Mutations in a minibinder against an LprI-like domain protein

Target, a lysozyme inhibitor LprI-like N-terminal domain-containing protein from Rhodobacterales: MPRLSRLATLASLGALLLPGPALADCNNPQTTREMRHCAALEYERADTELNKTYQAAQRSMRSLDRDLPNDLKGASASLLRAQRAWIPFRDSACETEGFQFRGGTLEPLMVLTCKTHLTRQRSAQLEELIEPQ

Starting binder, a 67-residue minibinder: MSERIRDAPVFKHVLKQAMEKAGGDKAKAREVLREWARDPDGEFARRHDIILTPRDVEMFIAALDEQ

Predicted starting complex, target first:
């Protein structure tokens, strides 16, 4: 029975080889589920880029602080406060925009699109703080 | 309507599907959008997993009128 048990297991795993939503074509998604997946990937990319840009901007702010007298420091702390205030603003502003679509299936997609846009806009703002190399 | 809403992939997808169904005729596309909102169990809703509200349709119609 061990060979039949292994073949039954492989047959079950063979059914699991069918393509899933992770293989959706993000050039031309057709369903809300595919569109949510692709929109989530775009948001994740925008969020990853913001995190990288924020860390680079913080390196520049720490460098600026290092060159200041102690009683004049504050660049890094100020950027931290700005970013902490910006995150709940993004989430609430996009939640508000999403209410225009409430009741159907478009609301979560429109919220993701809004958050992606605001996140990329924030990255562009923070890039202006980064020291030229 | 903000440019960000008009540029959203789902917004463009719904407009494209309505115009294709209407053979490129904007007046017919408006009627298609209204019919889809009245028929949440119809072919469009099943094919795309999209349910439109009457307010969604108003926004799509406004976008068609701006083109």
């Amino acid at each position: 029975m061990p060979r039949l048990s292994r073949l039954a297991t492989l047959a079950s795993l063979g059914a699991l080889l069918l393509p899933g939503p992770a293989l959706a074509d993000c050039n031309n998604p057709q369903t809300t589920r595919e569109m949510r997946h692709c929109a989530a990937l775009e948001y994740e990319r925008a969020d990853t880029e913001l995190n990288k840009t924020y860390q680079a901007a913080q390196r520049s702010m720490r460098s600026l602080d290092r060159d200041l007298p102690n009683d004049l420091k504050g660049a890094s702390a100020s950027l931290l406060r700005a970013q902490r205030a910006w995150i709940p603003f993004r989430d609430s502003a996009c939640e508000t925009e999403g209410f225009q679509f409430r009741g159907g299936t478009l609301e979560p997609l429109m919220v993701l699109t809004c958050k992606t846009h605001l996140t990329r806009q924030r990255s562009a703002q923070l890039e202006e703080l980064i020291e030229p190399q | 309507m903000s440019e960000r809403i008009r540029d959203a992939p789902v917004f463009k997808h719904v407009l494209k599907q309505a115009m294709e169904k209407a053979g490129g005729d904007k007046a017919k596309a408006r009627e298609v959008l209204r019919e889809w909102a009245r028929d949440p169990d119809g072919e469009f809703a099943r094919r795309h997993d999209i349910i439109l509200t009457p307010r969604d349709v108003e926004m799509f119609i406004a976008a068609l009128d701006e083109q």

The site centered on target F101, L106, L109, M110 and M35, a hydrophobic patch. Beside it, the target offered backbone hydrogen bonds at Q30, T32 and T105, and a negative charge at E97. All structures here were predicted, and all outcomes were computed from their interfaces rather than measured. Each variant was built on the best design so far, called the reference.

The first variant was D49->Q + R55->Y. Binder D49, in a loop, touched target T32, while R55 in helix 5 hydrogen-bonded to the backbone of target Q100. The prediction for binding came out strongly unfavorable. Q49 kept a backbone hydrogen bond to target T32, and Y55 lay against target Q100 and F101 without the arginine's hydrogen bond. Losing that bond may have mattered, but the mutations were not tried separately.

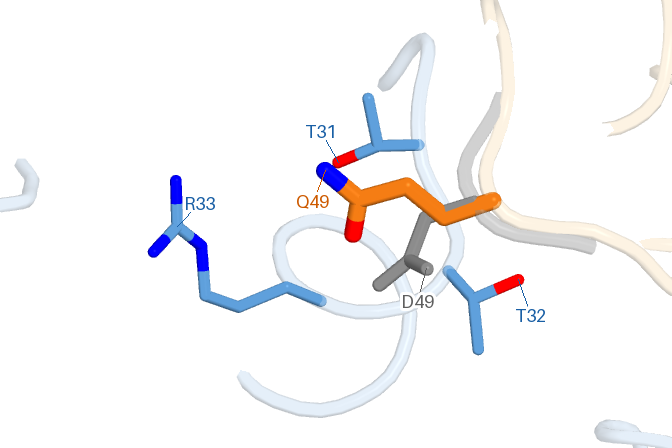
D49->Q, with the old side chain in gray, the new one in orange, and target T31, T32 and R33 in blue. These views use one predicted model apiece and draw its polar contacts as dashes; the discussion ignores those that don't recur across predictions.

D56->S changed a helix 5 aspartate that only grazed target Q100, F101 and L106. Its predicted effect on binding was favorable, and it became the reference. S56 and binder F11 both settled against target F101, binder I50 reached target L106, and binder D49 gained a backbone hydrogen bond to target T105. Removing a charge beside the hydrophobic patch probably outweighed the losses, which included the salt bridge from binder R4 to target E97.

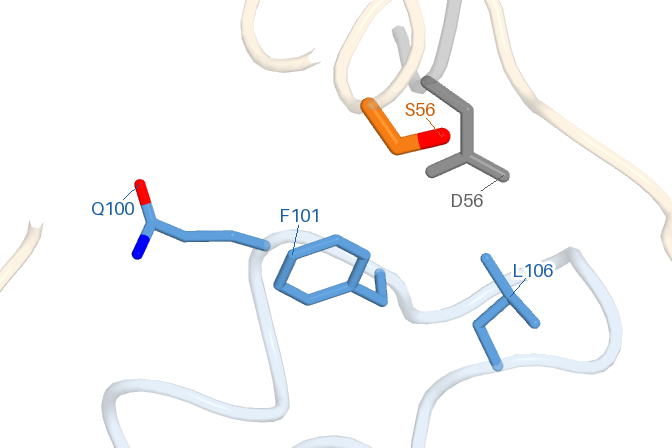
D56->S beside target Q100, F101 and L106.

H13->Q + I51->N altered helix 2 and the loop. Binder H13 touched target Q30 and M35 and hydrogen-bonded to the Q30 backbone, while I51 lay along target G104 and T105. Relative to the reference, this variant was predicted to bind far worse. Q13 preserved the histidine's contacts, but N51 lost the backbone-to-backbone hydrogen bond with target T105. That suggests a disturbed loop pairing, although either mutation could have contributed.

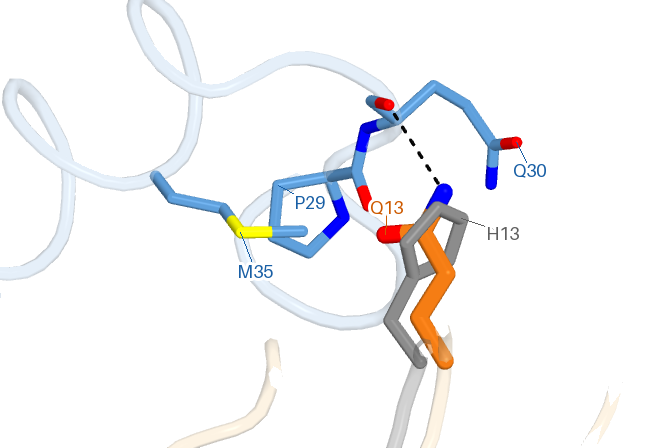
H13->Q with target P29, Q30 and M35.

L52->F was evaluated at a loop position that just brushed target L106. This binder was expected to bind about as strongly as the reference and was not kept. F52 found no lasting contact with the target, so the position probably contributed little directly. Elsewhere, binder R4 regained its salt bridge, while binder I5 and V10 lost some hydrophobic contact.

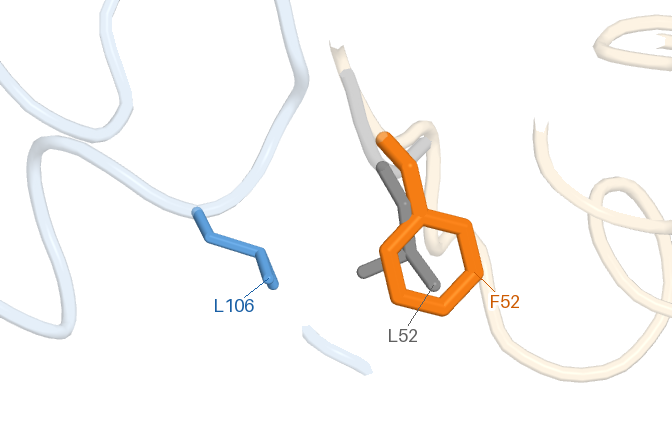
L52->F near target L106.

I50->L replaced a loop isoleucine resting on target L106. The calculation put its effect on binding at roughly nil, and I50 stayed. Leucine touched the same target residue, suggesting that this spot accepted either shape of aliphatic side chain.

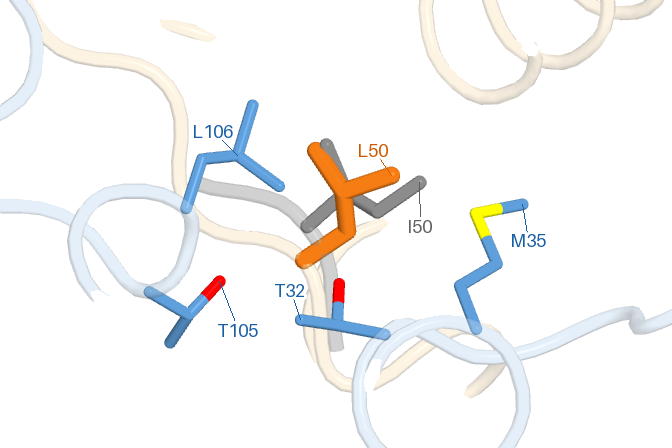
I50->L among target T32, M35, T105 and L106.

F60->I removed a helix 5 ring that sat against target L106. The modelled effect on binding was severely detrimental. I60 made no stable target contact, and binder I50 also lost its hold on L106, although the R4 salt bridge returned. The shorter, branched side chain probably could not reach as far as phenylalanine.

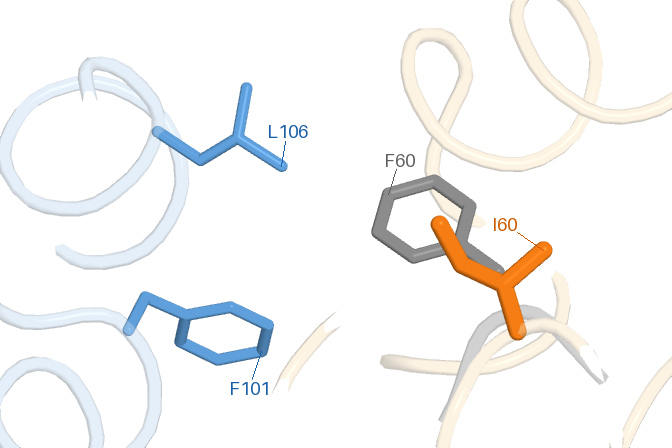
F60->I with target F101 and L106.

A8->T + I51->V involved two binder loops. A8 only skimmed target M110 and T113, while I51 touched target G104 and T105 and paired with the T105 backbone. Relative to the reference, the variant was predicted to bind better, and both mutations were carried forward. T8 remained marginal, and V51 kept the isoleucine's interactions. Binder R4 recovered its salt bridge to target E97, and binder I5 traded target M110 for E97. A small shift of helix 1 may have helped, but neither mutation can be credited alone.

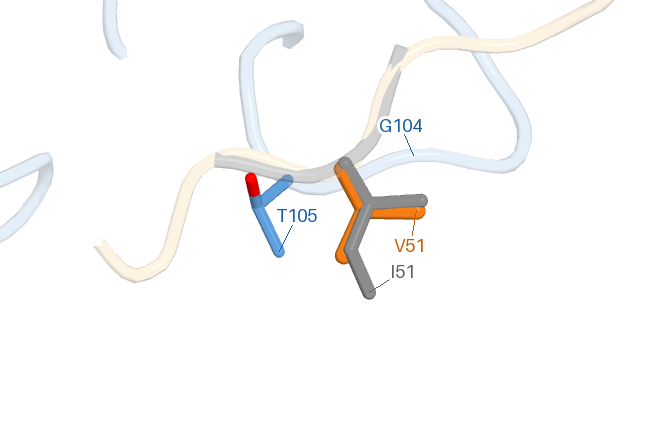
I51->V alongside target G104 and T105.

H13->N was evaluated next, replacing the helix 2 histidine that touched target Q30 and M35 and bonded to the Q30 backbone. This binder was computed to bind much more weakly than the reference. N13 lost the hydrogen bond and made only glancing contact with target P29 and M35. Asparagine was probably too short to cover this surface.

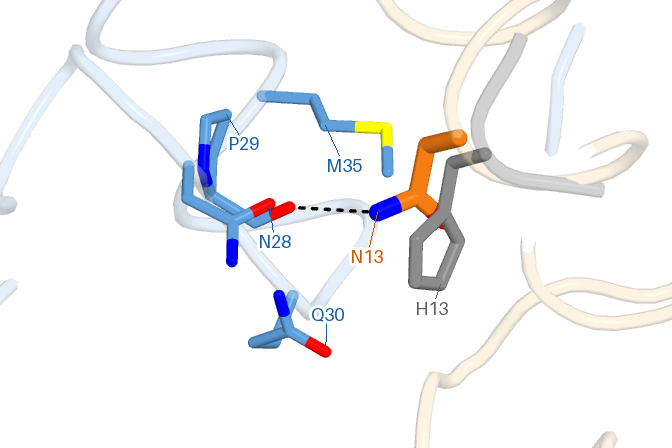
H13->N with target N28, P29, Q30 and M35.

F11->W enlarged a helix 2 ring that lay against target F101 and M110. The predicted change in binding was highly unfavorable. W11 had no persistent target contact, and binder I5 came away from target E97. The larger indole probably did not fit the space that phenylalanine had filled.

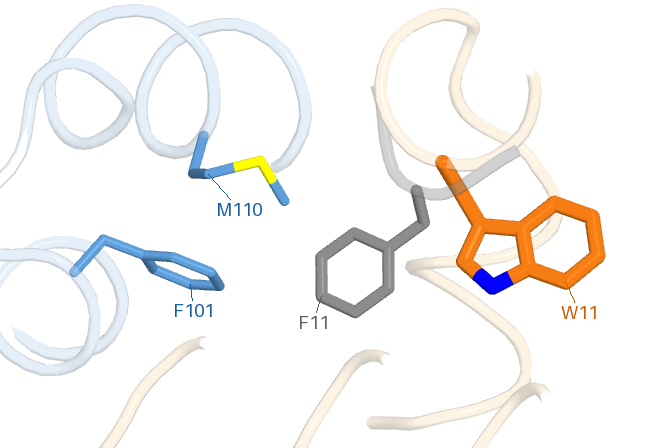
F11->W near target F101 and M110.

V10->M lengthened a helix 2 residue nestled among target M35, L106 and L109. Its computed effect on binding was sharply detrimental. M10 kept those partners and added target M110, but binder F11 lost M110 and binder I5 lost target E97. The long, flexible methionine may have gained its extra reach by crowding its neighbor.

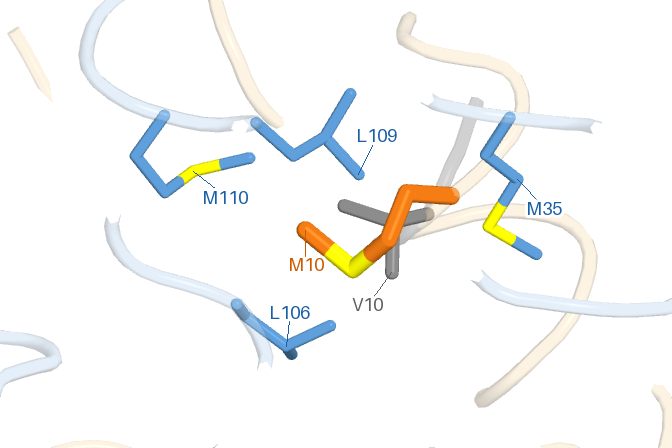
V10->M among target M35, L106, L109 and M110.

H13->F swapped the ring that touched target Q30 and M35 and hydrogen-bonded to the Q30 backbone. Relative to the reference, it was expected to bind better, and it became the new reference. F13 gave up the hydrogen bond but stayed against both target residues. A nonpolar ring probably suited the methionine surface, making coverage more valuable here than that bond.

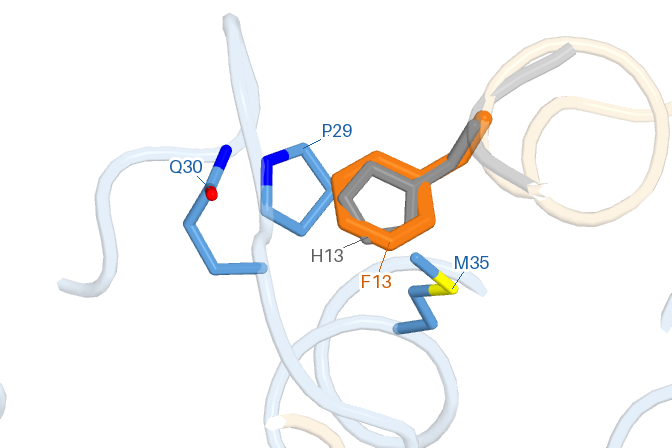
H13->F with target P29, Q30 and M35.

S56->F + M59->T changed helix 5, where S56 touched target F101 and M59 spanned target Q100 and F101. The calculation rated the pair very unfavorable for binding. F56 reached target F101 and L106, but T59 fell out of contact, and binder F11 lost target F101 and M110. New contacts at the binder's N-terminus did not compensate. The bulky F56 may have displaced F11, and threonine may have been too short, but the effects were not separated.

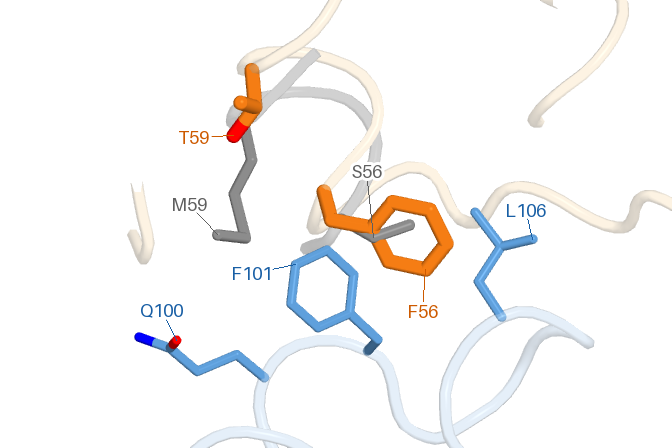
S56->F + M59->T beside target Q100, F101 and L106.

F60->Y added a hydroxyl to the helix 5 ring resting on target L106. The predicted effect on binding was strongly detrimental. Y60 only grazed L106, and binder F11 lost target M110. A polar tip was probably hard to accommodate in this hydrophobic cluster, even with the ring retained.

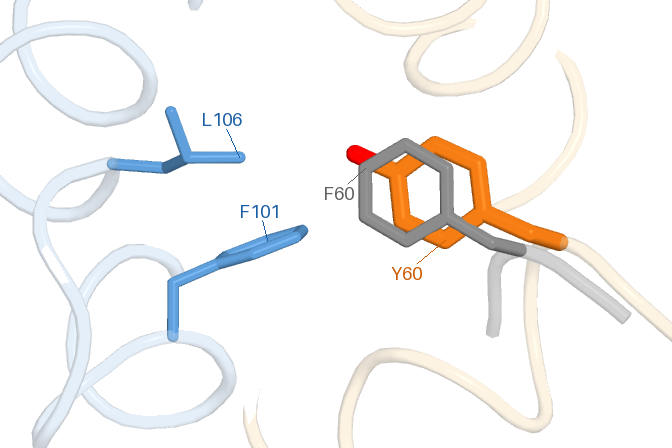
F60->Y with target F101 and L106.

R4->D + F60->L altered helices 1 and 5. Binder R4 formed the salt bridge with target E97 and touched target H117, while F60 met target L106. Relative to the reference, the variant was predicted to bind worse. Neither new residue held a target contact, although binder I5 gained target F101 and M110. Charge repulsion from E97 and loss of the ring were both plausible causes, perhaps softened by the new I5 contacts.

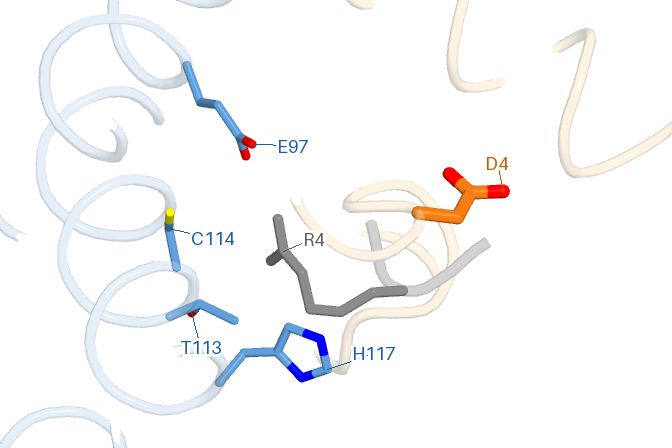
R4->D with target E97, T113, C114 and H117.

V51->L was evaluated in the loop, where valine lay along target G104 and T105 and bonded to T105 through its backbone. This binder was modelled to bind about as strongly as the reference, so V51 stayed. L51 reproduced all of those interactions. Because the hydrogen bonds came from the binder's main chain, the exact aliphatic side chain probably mattered little.

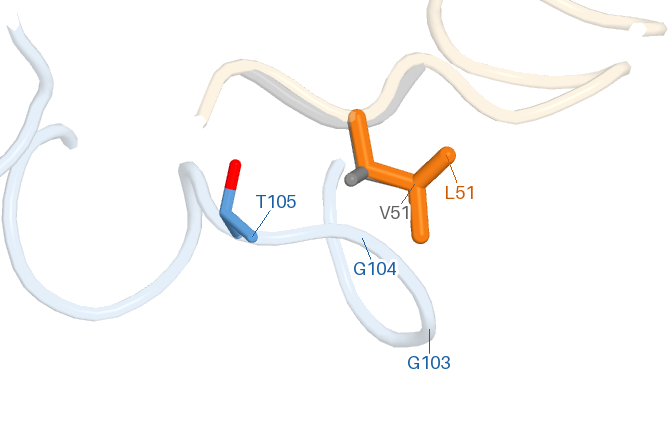
V51->L alongside target G103, G104 and T105.

F11->Y + F13->Y added hydroxyls to two helix 2 rings. F11 touched target F101 and M110, and F13 touched target Q30 and M35. The prediction for binding was heavily unfavorable. Y13 kept its partners, whereas Y11 lost its own and binder I5 left target E97. The resemblance to F11->W points to position 11, though a cost from Y13 cannot be excluded.

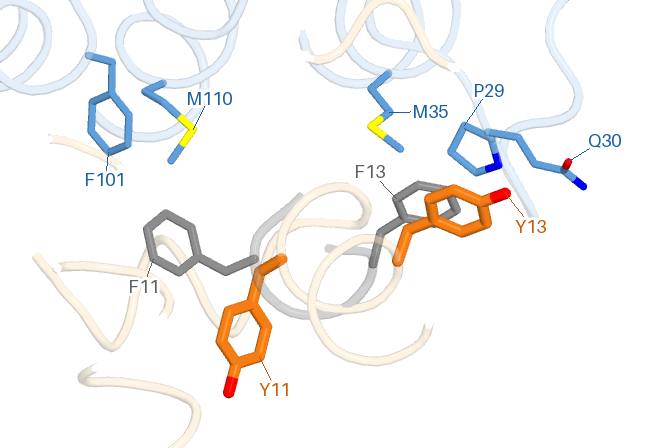
F11->Y + F13->Y with target P29, Q30, M35, F101 and M110.

The best design carried A8->T + H13->F + I51->V + D56->S. It was predicted to bind far better than the start, and its interface was modelled with confidence.

Final binder: MSERIRDTPVFKFVLKQAMEKAGGDKAKAREVLREWARDPDGEFARRHDIVLTPRSVEMFIAALDEQ

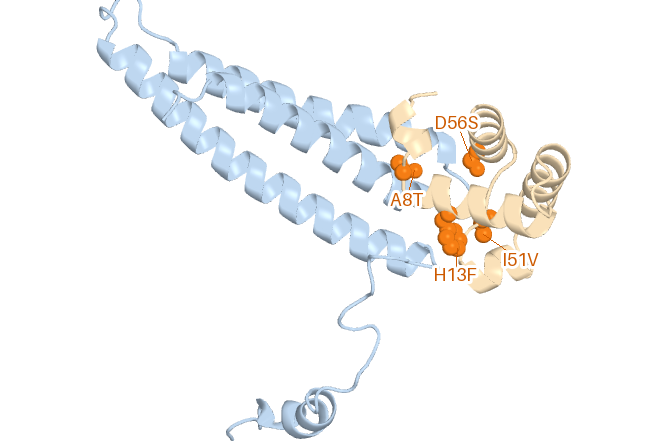
The final complex, with the target in pale blue, the binder in pale orange, and side chains that differ from the start as orange spheres.

Overall, the predictions favored closely fitted nonpolar side chains over the target's hydrophobic patch: binder V10 against target M35, L106 and L109, binder F11 against target F101 and M110, and binder F60 against target L106. Phenylalanine was also favored at binder position 13, over target Q30 and M35. Beside target F101 they preferred a small, neutral serine at binder position 56, with the long side chains of binder R55 and M59 reaching target Q100. The best design also paired its backbone with target T32 and T105 through H48 and V51, and set a positive R4 against target E97. Binder positions 50 and 51 tolerated aliphatic swaps.

The predictions argued against bulkier residues at binder positions 10 and 11, a short polar residue at 13, an acid at 56, and replacing phenylalanine at 60. On the less direct evidence of paired mutations, they also disfavored an acid at 4, asparagine at 51, tyrosine at 55, a large ring at 56 and a short side chain at 59.